# Nanobody swaps against citrate lyase acyl carrier protein

Our target is citrate lyase acyl carrier protein from Bacillota: MNRPIKTGSAGTLESNDCLVTIEVNSDDSVIIHLESVVKARFGKQIELTIKETCEQLNLVGAIVSVNDKGALDFTIKARVETAVKRSL

We start from this nanobody, numbered sequentially along its chain: QVQLQESGGGLVQAGGSLRLSCAASGGTDDIGTLAWFRQAPGKAREFAAGILTLDGSTDYEDSVKGRFTISRDNAKNTMYLQMNSLKPEDTAVYYCAAVDFLLVVRMNRKSNFDYWGKGTQVTVSS

Here is the predicted structure of the unmutated complex.
């Protein structure tokens, strides 16, 4: 289980990128917040990528905020992974 | 604003079944997590079952696992709780709850939910 002890972030708000912020949550819940310029069409696909990445990382006790500016799925995965590592 | 309305409660004998419904209205496109909580007389409101709108992933409180099934009809914005093999200890007011974000680990914290129905009574007689 990977539990954040501090805020970690990765990425940018530039076109084709996303900004990921991982905050400590006081309970074991993992909360995912998504904002995305393509949310109406691709929001569910992006949320699945974030959810699956958090599961692969065995993340617990985190608030995961993603602000997406059109990133590819592998970019979103990489930013989530890096932000989580930086939060540990 | 999201509004939640429970229905389907009632009196049933032990071993019986009931199906609860929760109709959601008013800006429901952003709901990420739906749940049923229950409150027995003299006890705190406690988690029973939850479901993600994203992919239908579920979570259950241990005492209802295998007996209760949570499900959702996307077309009707309605969540269901099928309750089988009911026991007297299942007697409670059952509340529908919702929140706009995804709870991908541990859906069982009532403080994470912003929208609540008024509740429906389930009474299981021996």
């Amino acid at each position: 289980m990977n539990r954040p002890i501090k805020t970690g972030s990765a990425g940018t708000l530039e076109s084709n990128d996303c900004l990921v912020t991982i905050e400590v949550n006081s309970d074991d819940s993992v909360i995912i917040h998504l904002e995305s310029v393509v949310k109406a069409r691709f929001g569910k696909q992006i949320e699945l990528t974030i959810k699956e990445t958090c599961e692969q990382l065995n993340l617990v006790g985190a608030i995961v905020s993603v602000n997406d500016k059109g990133a590819l799925d592998f970019t979103i995965k990489a930013r989530v992974e890096t932000a989580v590592k930086r939060s540990l | 604003q999201v509004q939640l309305q429970e229905s389907g409660g009632g009196l049933v004998q032990a071993g019986g079944s009931l199906r609860l419904s929760c109709a959601a209205s008013g800006g429901t496109d952003d709901i990420g997590t739906l749940a049923w909580f229950r409150q027995a007389p003299g006890k705190a409101r406690e988690f029973a079952a939850g479901i993600l709108t994203l992919d239908g992933s579920t979570d259950y409180e241990d005492s209802v696992k295998g007996r209760f099934t949570i499900s959702r009809d996307n077309a009707k914005n309605t969540m269901y709780l099928q309750m089988n093999s009911l026991k007297p200890e299942d007697t409670a007011v059952y509340y529908c709850a919702a929140v706009d974000f995804l709870l991908v680990v541990r859906m069982n914290r009532k403080s994470n939910f912003d929208y609540w129905g008024k509740g429906t009574q389930v009474t299981v007689s021996s």

Every structure and binding effect here is computed, and only experiments could confirm them.

## L103→M

With L103→M in CDR3, the binder is predicted to track our baseline, the starting nanobody, closely. Leucine rests against I31 on a target strand, while methionine only grazes V30 and I31. Both are sizeable and hydrophobic, which may explain the tie. We keep leucine.

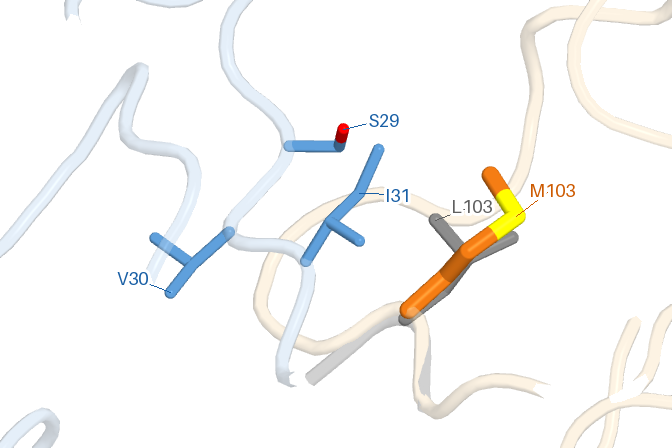
L103→M is shown with target S29, V30 and I31, the old side chain in gray, the new in orange and the target in blue. These views use one predicted model apiece and draw its polar contacts as dashes; the text follows the consensus of the predictions, so the two can differ.

## V104→P and R109→S

For binding, this CDR3 pair is predicted to be severely detrimental. V104 makes a backbone-to-backbone hydrogen bond with target V30, and R109 leans on target D27. The variant has no reliable placement. Proline lacks a backbone NH, so it may disrupt strand pairing, but we cannot separate the swaps.

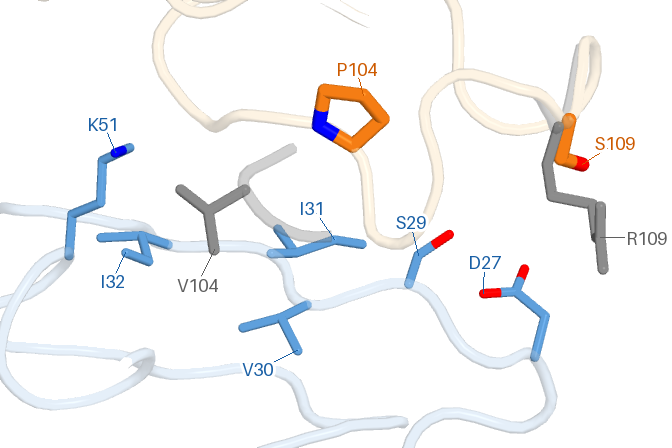
V104→P and R109→S are overlaid on the earlier pose, with target D27, S29, V30, I31, I32 and K51.

## D55→Q and L102→I

The predicted effect of these swaps is strongly unfavorable. In CDR2, D55 forms a salt bridge with K51 on a target helix, while CDR3's L102 pairs its backbone with target I32. No dependable pose emerges. Neutral glutamine cannot make that salt bridge, which may contribute.

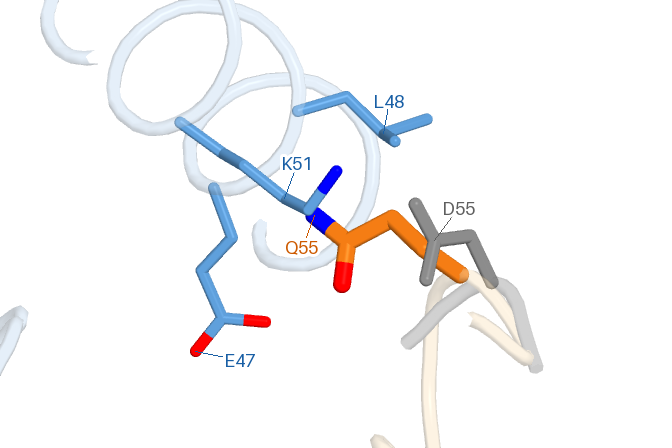
D55→Q is overlaid on the earlier pose, with target E47, L48 and K51.

## L54→P, F101→Y and N112→T

Carrying these swaps, the binder is expected to fall far below the baseline. CDR2's L54 lies against target K44, E47 and L48. In CDR3, F101 covers target I31 and H33, and N112 skims the target's D27, S29 and I31. Proline could distort CDR2, but with the variant's position uncertain, we cannot assign blame.

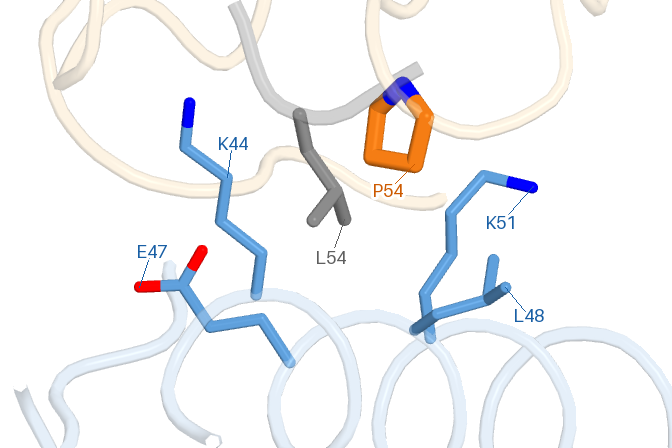
L54→P appears with target K44, E47, L48 and K51.

## L102→I and R109→K

Together, these swaps are detrimental to predicted binding. I102 keeps the backbone bond to target I32 and the contact with E47, but no longer nestles against I32. K109 still meets target D27. The lost packing could matter, as could replacing arginine's broad charged tip.

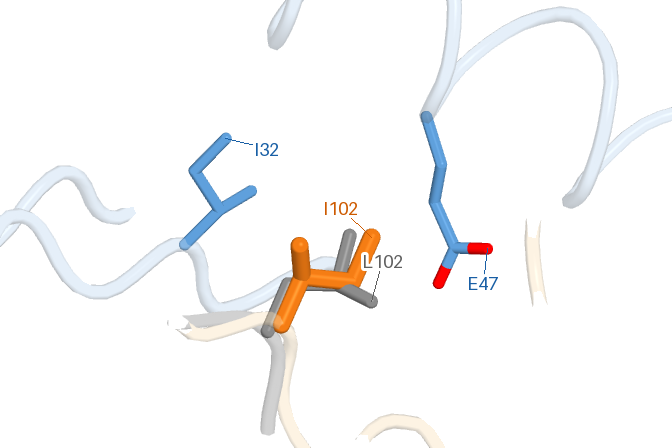
L102→I appears with target I32 and E47.

## T53→K and L102→I

The computed effect here is heavily unfavorable. CDR2's T53 brushes target K44, whereas K53 finds no lasting partner. I102 again loses packing with target I32, although binder L54 and V104 gain contacts with target K51 and E55, respectively. Adding lysine near a target lysine may be costly, though that swap is not isolated.

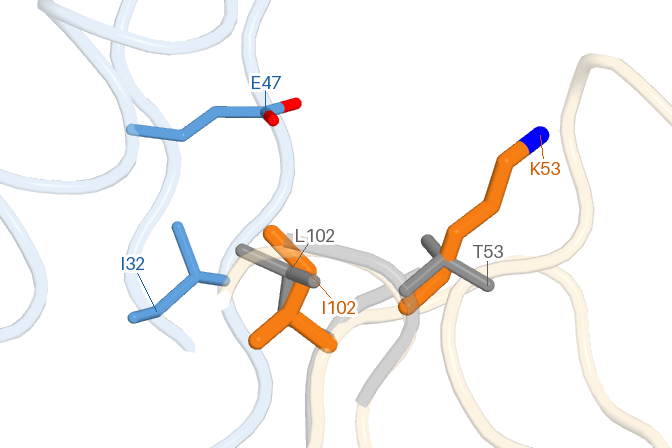
T53→K and L102→I appear with target I32 and E47.

## D55→G, L102→R and N112→S

With these swaps, we expect the binder to underperform the baseline badly. Glycine removes the charge that pairs with target K51, arginine puts a charge where leucine meets target I32, and serine shortens a lightly engaged side chain. The model settles on no trustworthy arrangement, so the cause stays open.

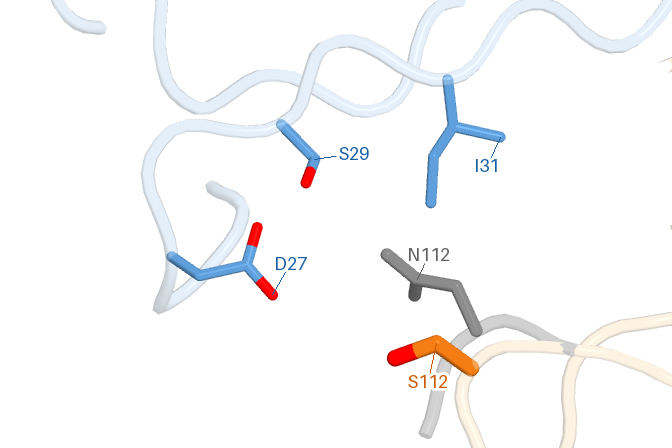
N112→S is overlaid on the earlier pose, with target D27, S29 and I31.

## L102→I, L103→I and N112→Y

For predicted binding, this combination is beneficial, and it becomes our baseline. Where N112 only skims the surface, Y112 hydrogen-bonds to target N25, D27 and S29 and lies against S29 and I31. I102 keeps its backbone bond but sheds packing with target I32, and I103 touches the strand only lightly.

Tyrosine suits this spot, offering a hydroxyl for the polar loop and a ring for the hydrophobic strand. It is the likeliest contributor, but the swaps arrive together. Notice, too, that I102 can belong to an improved design.

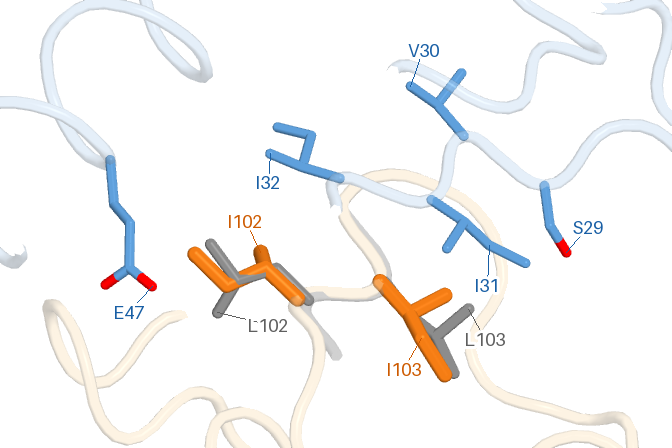
L102→I and L103→I appear with target S29, V30, I31, I32 and E47.

## F101→L, I102→L and R106→K

The modelled effect of these CDR3 swaps is sharply unfavorable. The binder shifts, and none of the new residues holds a stable contact. Their predecessors' links to target I31, I32, H33, E47 and S29 disappear, as does binder R109's contact with D27. Local chemistry does not explain why such conservative swaps move the binder.

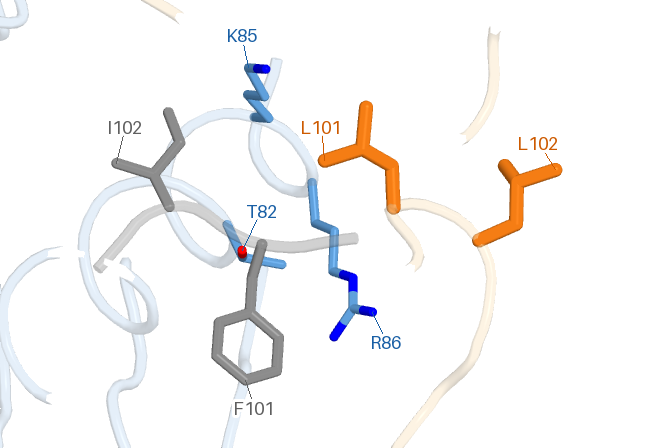
F101→L and I102→L are shown with the old binder overlaid on the new pose, near target T82, K85 and R86.

## S57→Y, F101→L and I102→Y

With this set, the binder is predicted to trail the baseline by a wide margin. CDR2's Y57 grazes target K51, as serine does, and L101 retains contact with target I31 and H33. Y102 keeps the backbone pairing and even adds a hydrogen bond to target E47. These contacts do not explain the drop.

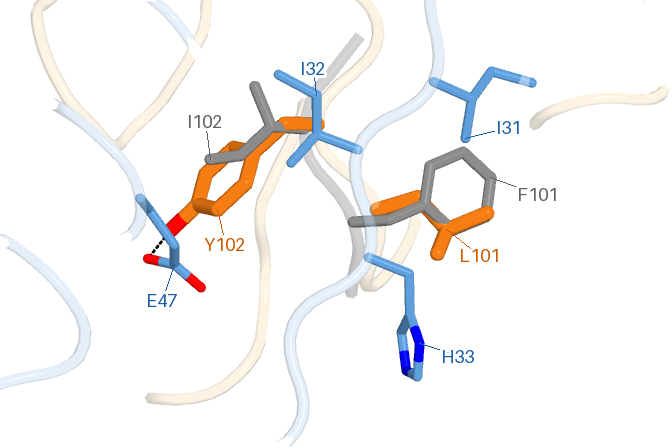
F101→L and I102→Y appear with target I31, I32, H33 and E47.

## F101→A

For binding, F101→A is predicted to be highly beneficial, and we carry it into the baseline. Alanine gives up phenylalanine's contact with target I31 but keeps H33. Elsewhere, CDR1's D30 gains a salt bridge with target K39. Binder V105 trades its backbone bond and packing with target V30 for contact with D28, and binder V104 loses touch with I32.

So a single swap helps while removing contacts. My inference is that a very small side chain lets the nanobody settle differently.

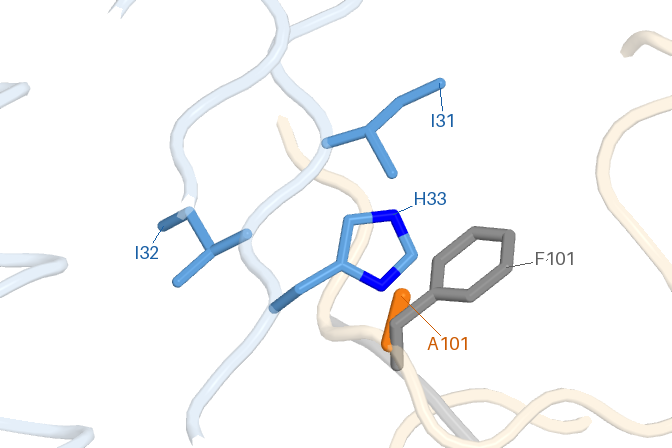
F101→A appears with target I31, I32 and H33.

## V104→M and Y112→K

This pair has a strongly unfavorable predicted effect. V104 sits against target V30 and K51, and Y112 hydrogen-bonds to target D27 and S29. The variant cannot be placed with confidence. Losing tyrosine's ring and hydroxyl is a plausible cause, though methionine arrives at the same time.

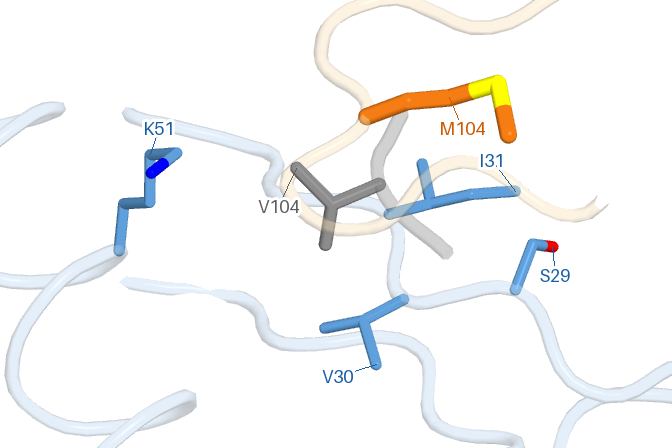
V104→M appears with target S29, V30, I31 and K51.

## I103→A

With I103→A, the binder is expected to fall well short of the baseline. Both side chains only skim the target around V30, and neighboring binder residues gain some contacts while V105 loses target D28. That hardly explains so large a drop. Since leucine and methionine perform alike here earlier, hydrophobic bulk may support CDR3's own shape.

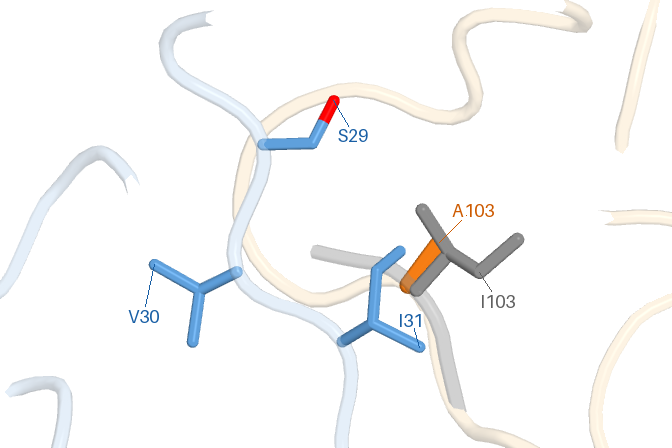
I103→A appears with target S29, V30 and I31.

## L54→W, V105→F and R106→W

These swaps are very detrimental to computed binding. Large rings replace L54 against the target helix, V105 beside target D28, and R106, which has a backbone hydrogen bond with target S29. No credible pose results. Crowding is possible, but we cannot say where.

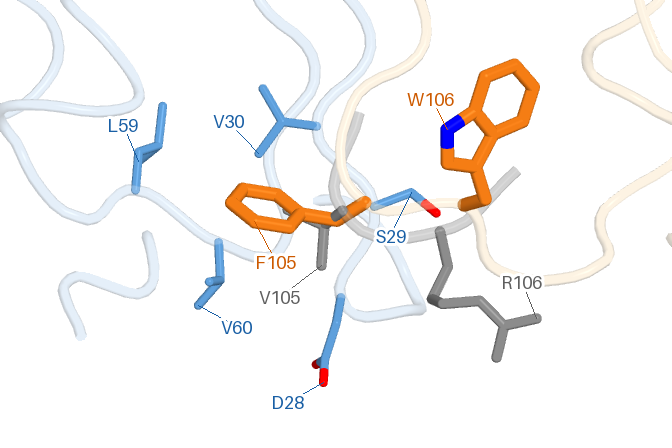
V105→F and R106→W appear with target D28, S29, V30, L59 and V60.

## L52→F

The predicted effect of this CDR2 swap is severely unfavorable. Leucine rests on target K51, while phenylalanine makes no persistent contact. Binder V104 also loses K51, although it gains target I32. The rigid ring probably fits poorly where leucine meets the lysine.

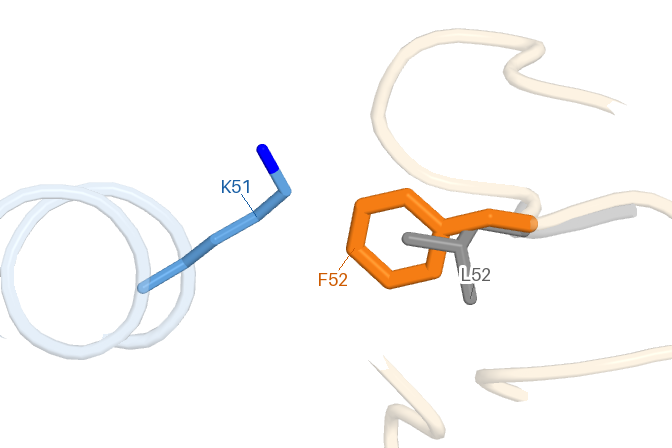
L52→F appears with target K51.

## S57→A and R109→E

With both swaps, the binder is predicted to stay about level with the baseline, which we retain. A57 drops serine's faint contact with target K51. E109 replaces a salt bridge to target D27 with a nearby like charge. We might expect repulsion to hurt, so perhaps that bridge matters little, or alanine compensates.

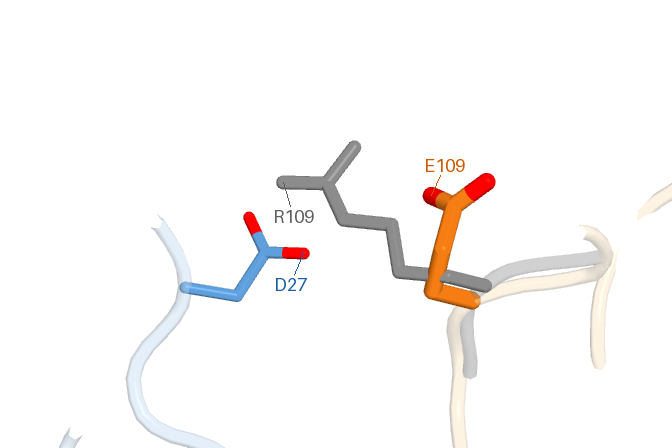
R109→E appears with target D27.

## L54→I and V104→M

For predicted binding, this pair is beneficial and becomes the baseline. I54 keeps leucine's contacts with target K44, E47 and L48 and adds K51. M104 preserves the backbone bond to target V30 and extends valine's reach to I32, C54 and E55. Binder D55 also picks up target L48.

Methionine's flexible length seems suited to the space between strand and helix, although neither swap is tested alone. Its presence here also points suspicion for the earlier V104→M setback toward Y112→K.

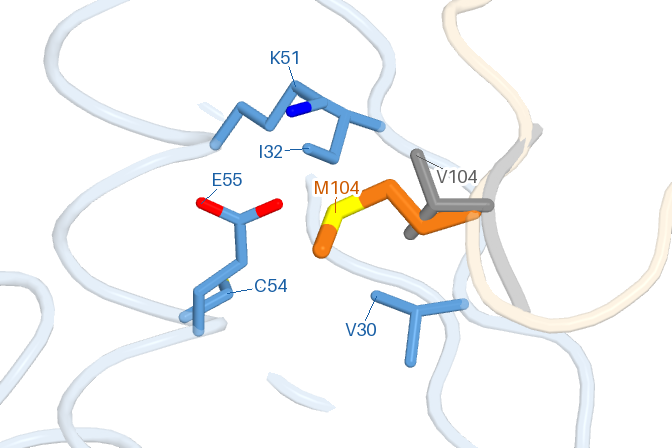
V104→M appears with target V30, I32, K51, C54 and E55.

## What the target wants from a binder

Our best design carries L54→I, F101→A, L102→I, L103→I, V104→M and N112→Y. It has a confidently modelled interface and is predicted to bind far better than the start: QVQLQESGGGLVQAGGSLRLSCAASGGTDDIGTLAWFRQAPGKAREFAAGILTIDGSTDYEDSVKGRFTISRDNAKNTMYLQMNSLKPEDTAVYYCAAVDAIIMVRMNRKSYFDYWGKGTQVTVSS

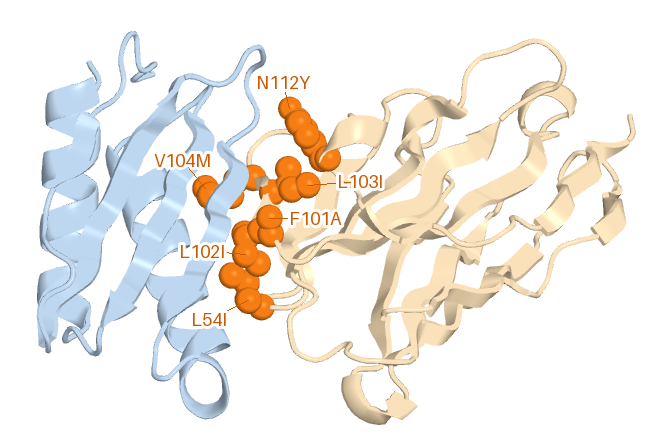
The final complex shows the target in pale blue, the binder in pale orange and the changed side chains as orange spheres.

The predictions favor a CDR3 that pairs with the target strand, through backbone bonds from binder 102 to target I32 and from binder 104 to target V30. Around those bonds, they favor alanine at 101, aliphatic bulk at 102 and 103, and methionine at 104. At the target's D27–S29 loop, they favor tyrosine at binder 112, with R106 retaining its hydrogen bond and the charge at 109 apparently less important.

Against the target helix, the favored CDR2 has leucine at 52, threonine at 53 hydrogen-bonding to target K44, isoleucine at 54, and aspartate at 55 pairing with target K51.

The clearest things to avoid are phenylalanine at binder 52 and alanine at 103. Proline at 54 or 104, clusters of large rings, and loss of D55 or Y112 also accompany poor predictions, though only in combination with other swaps.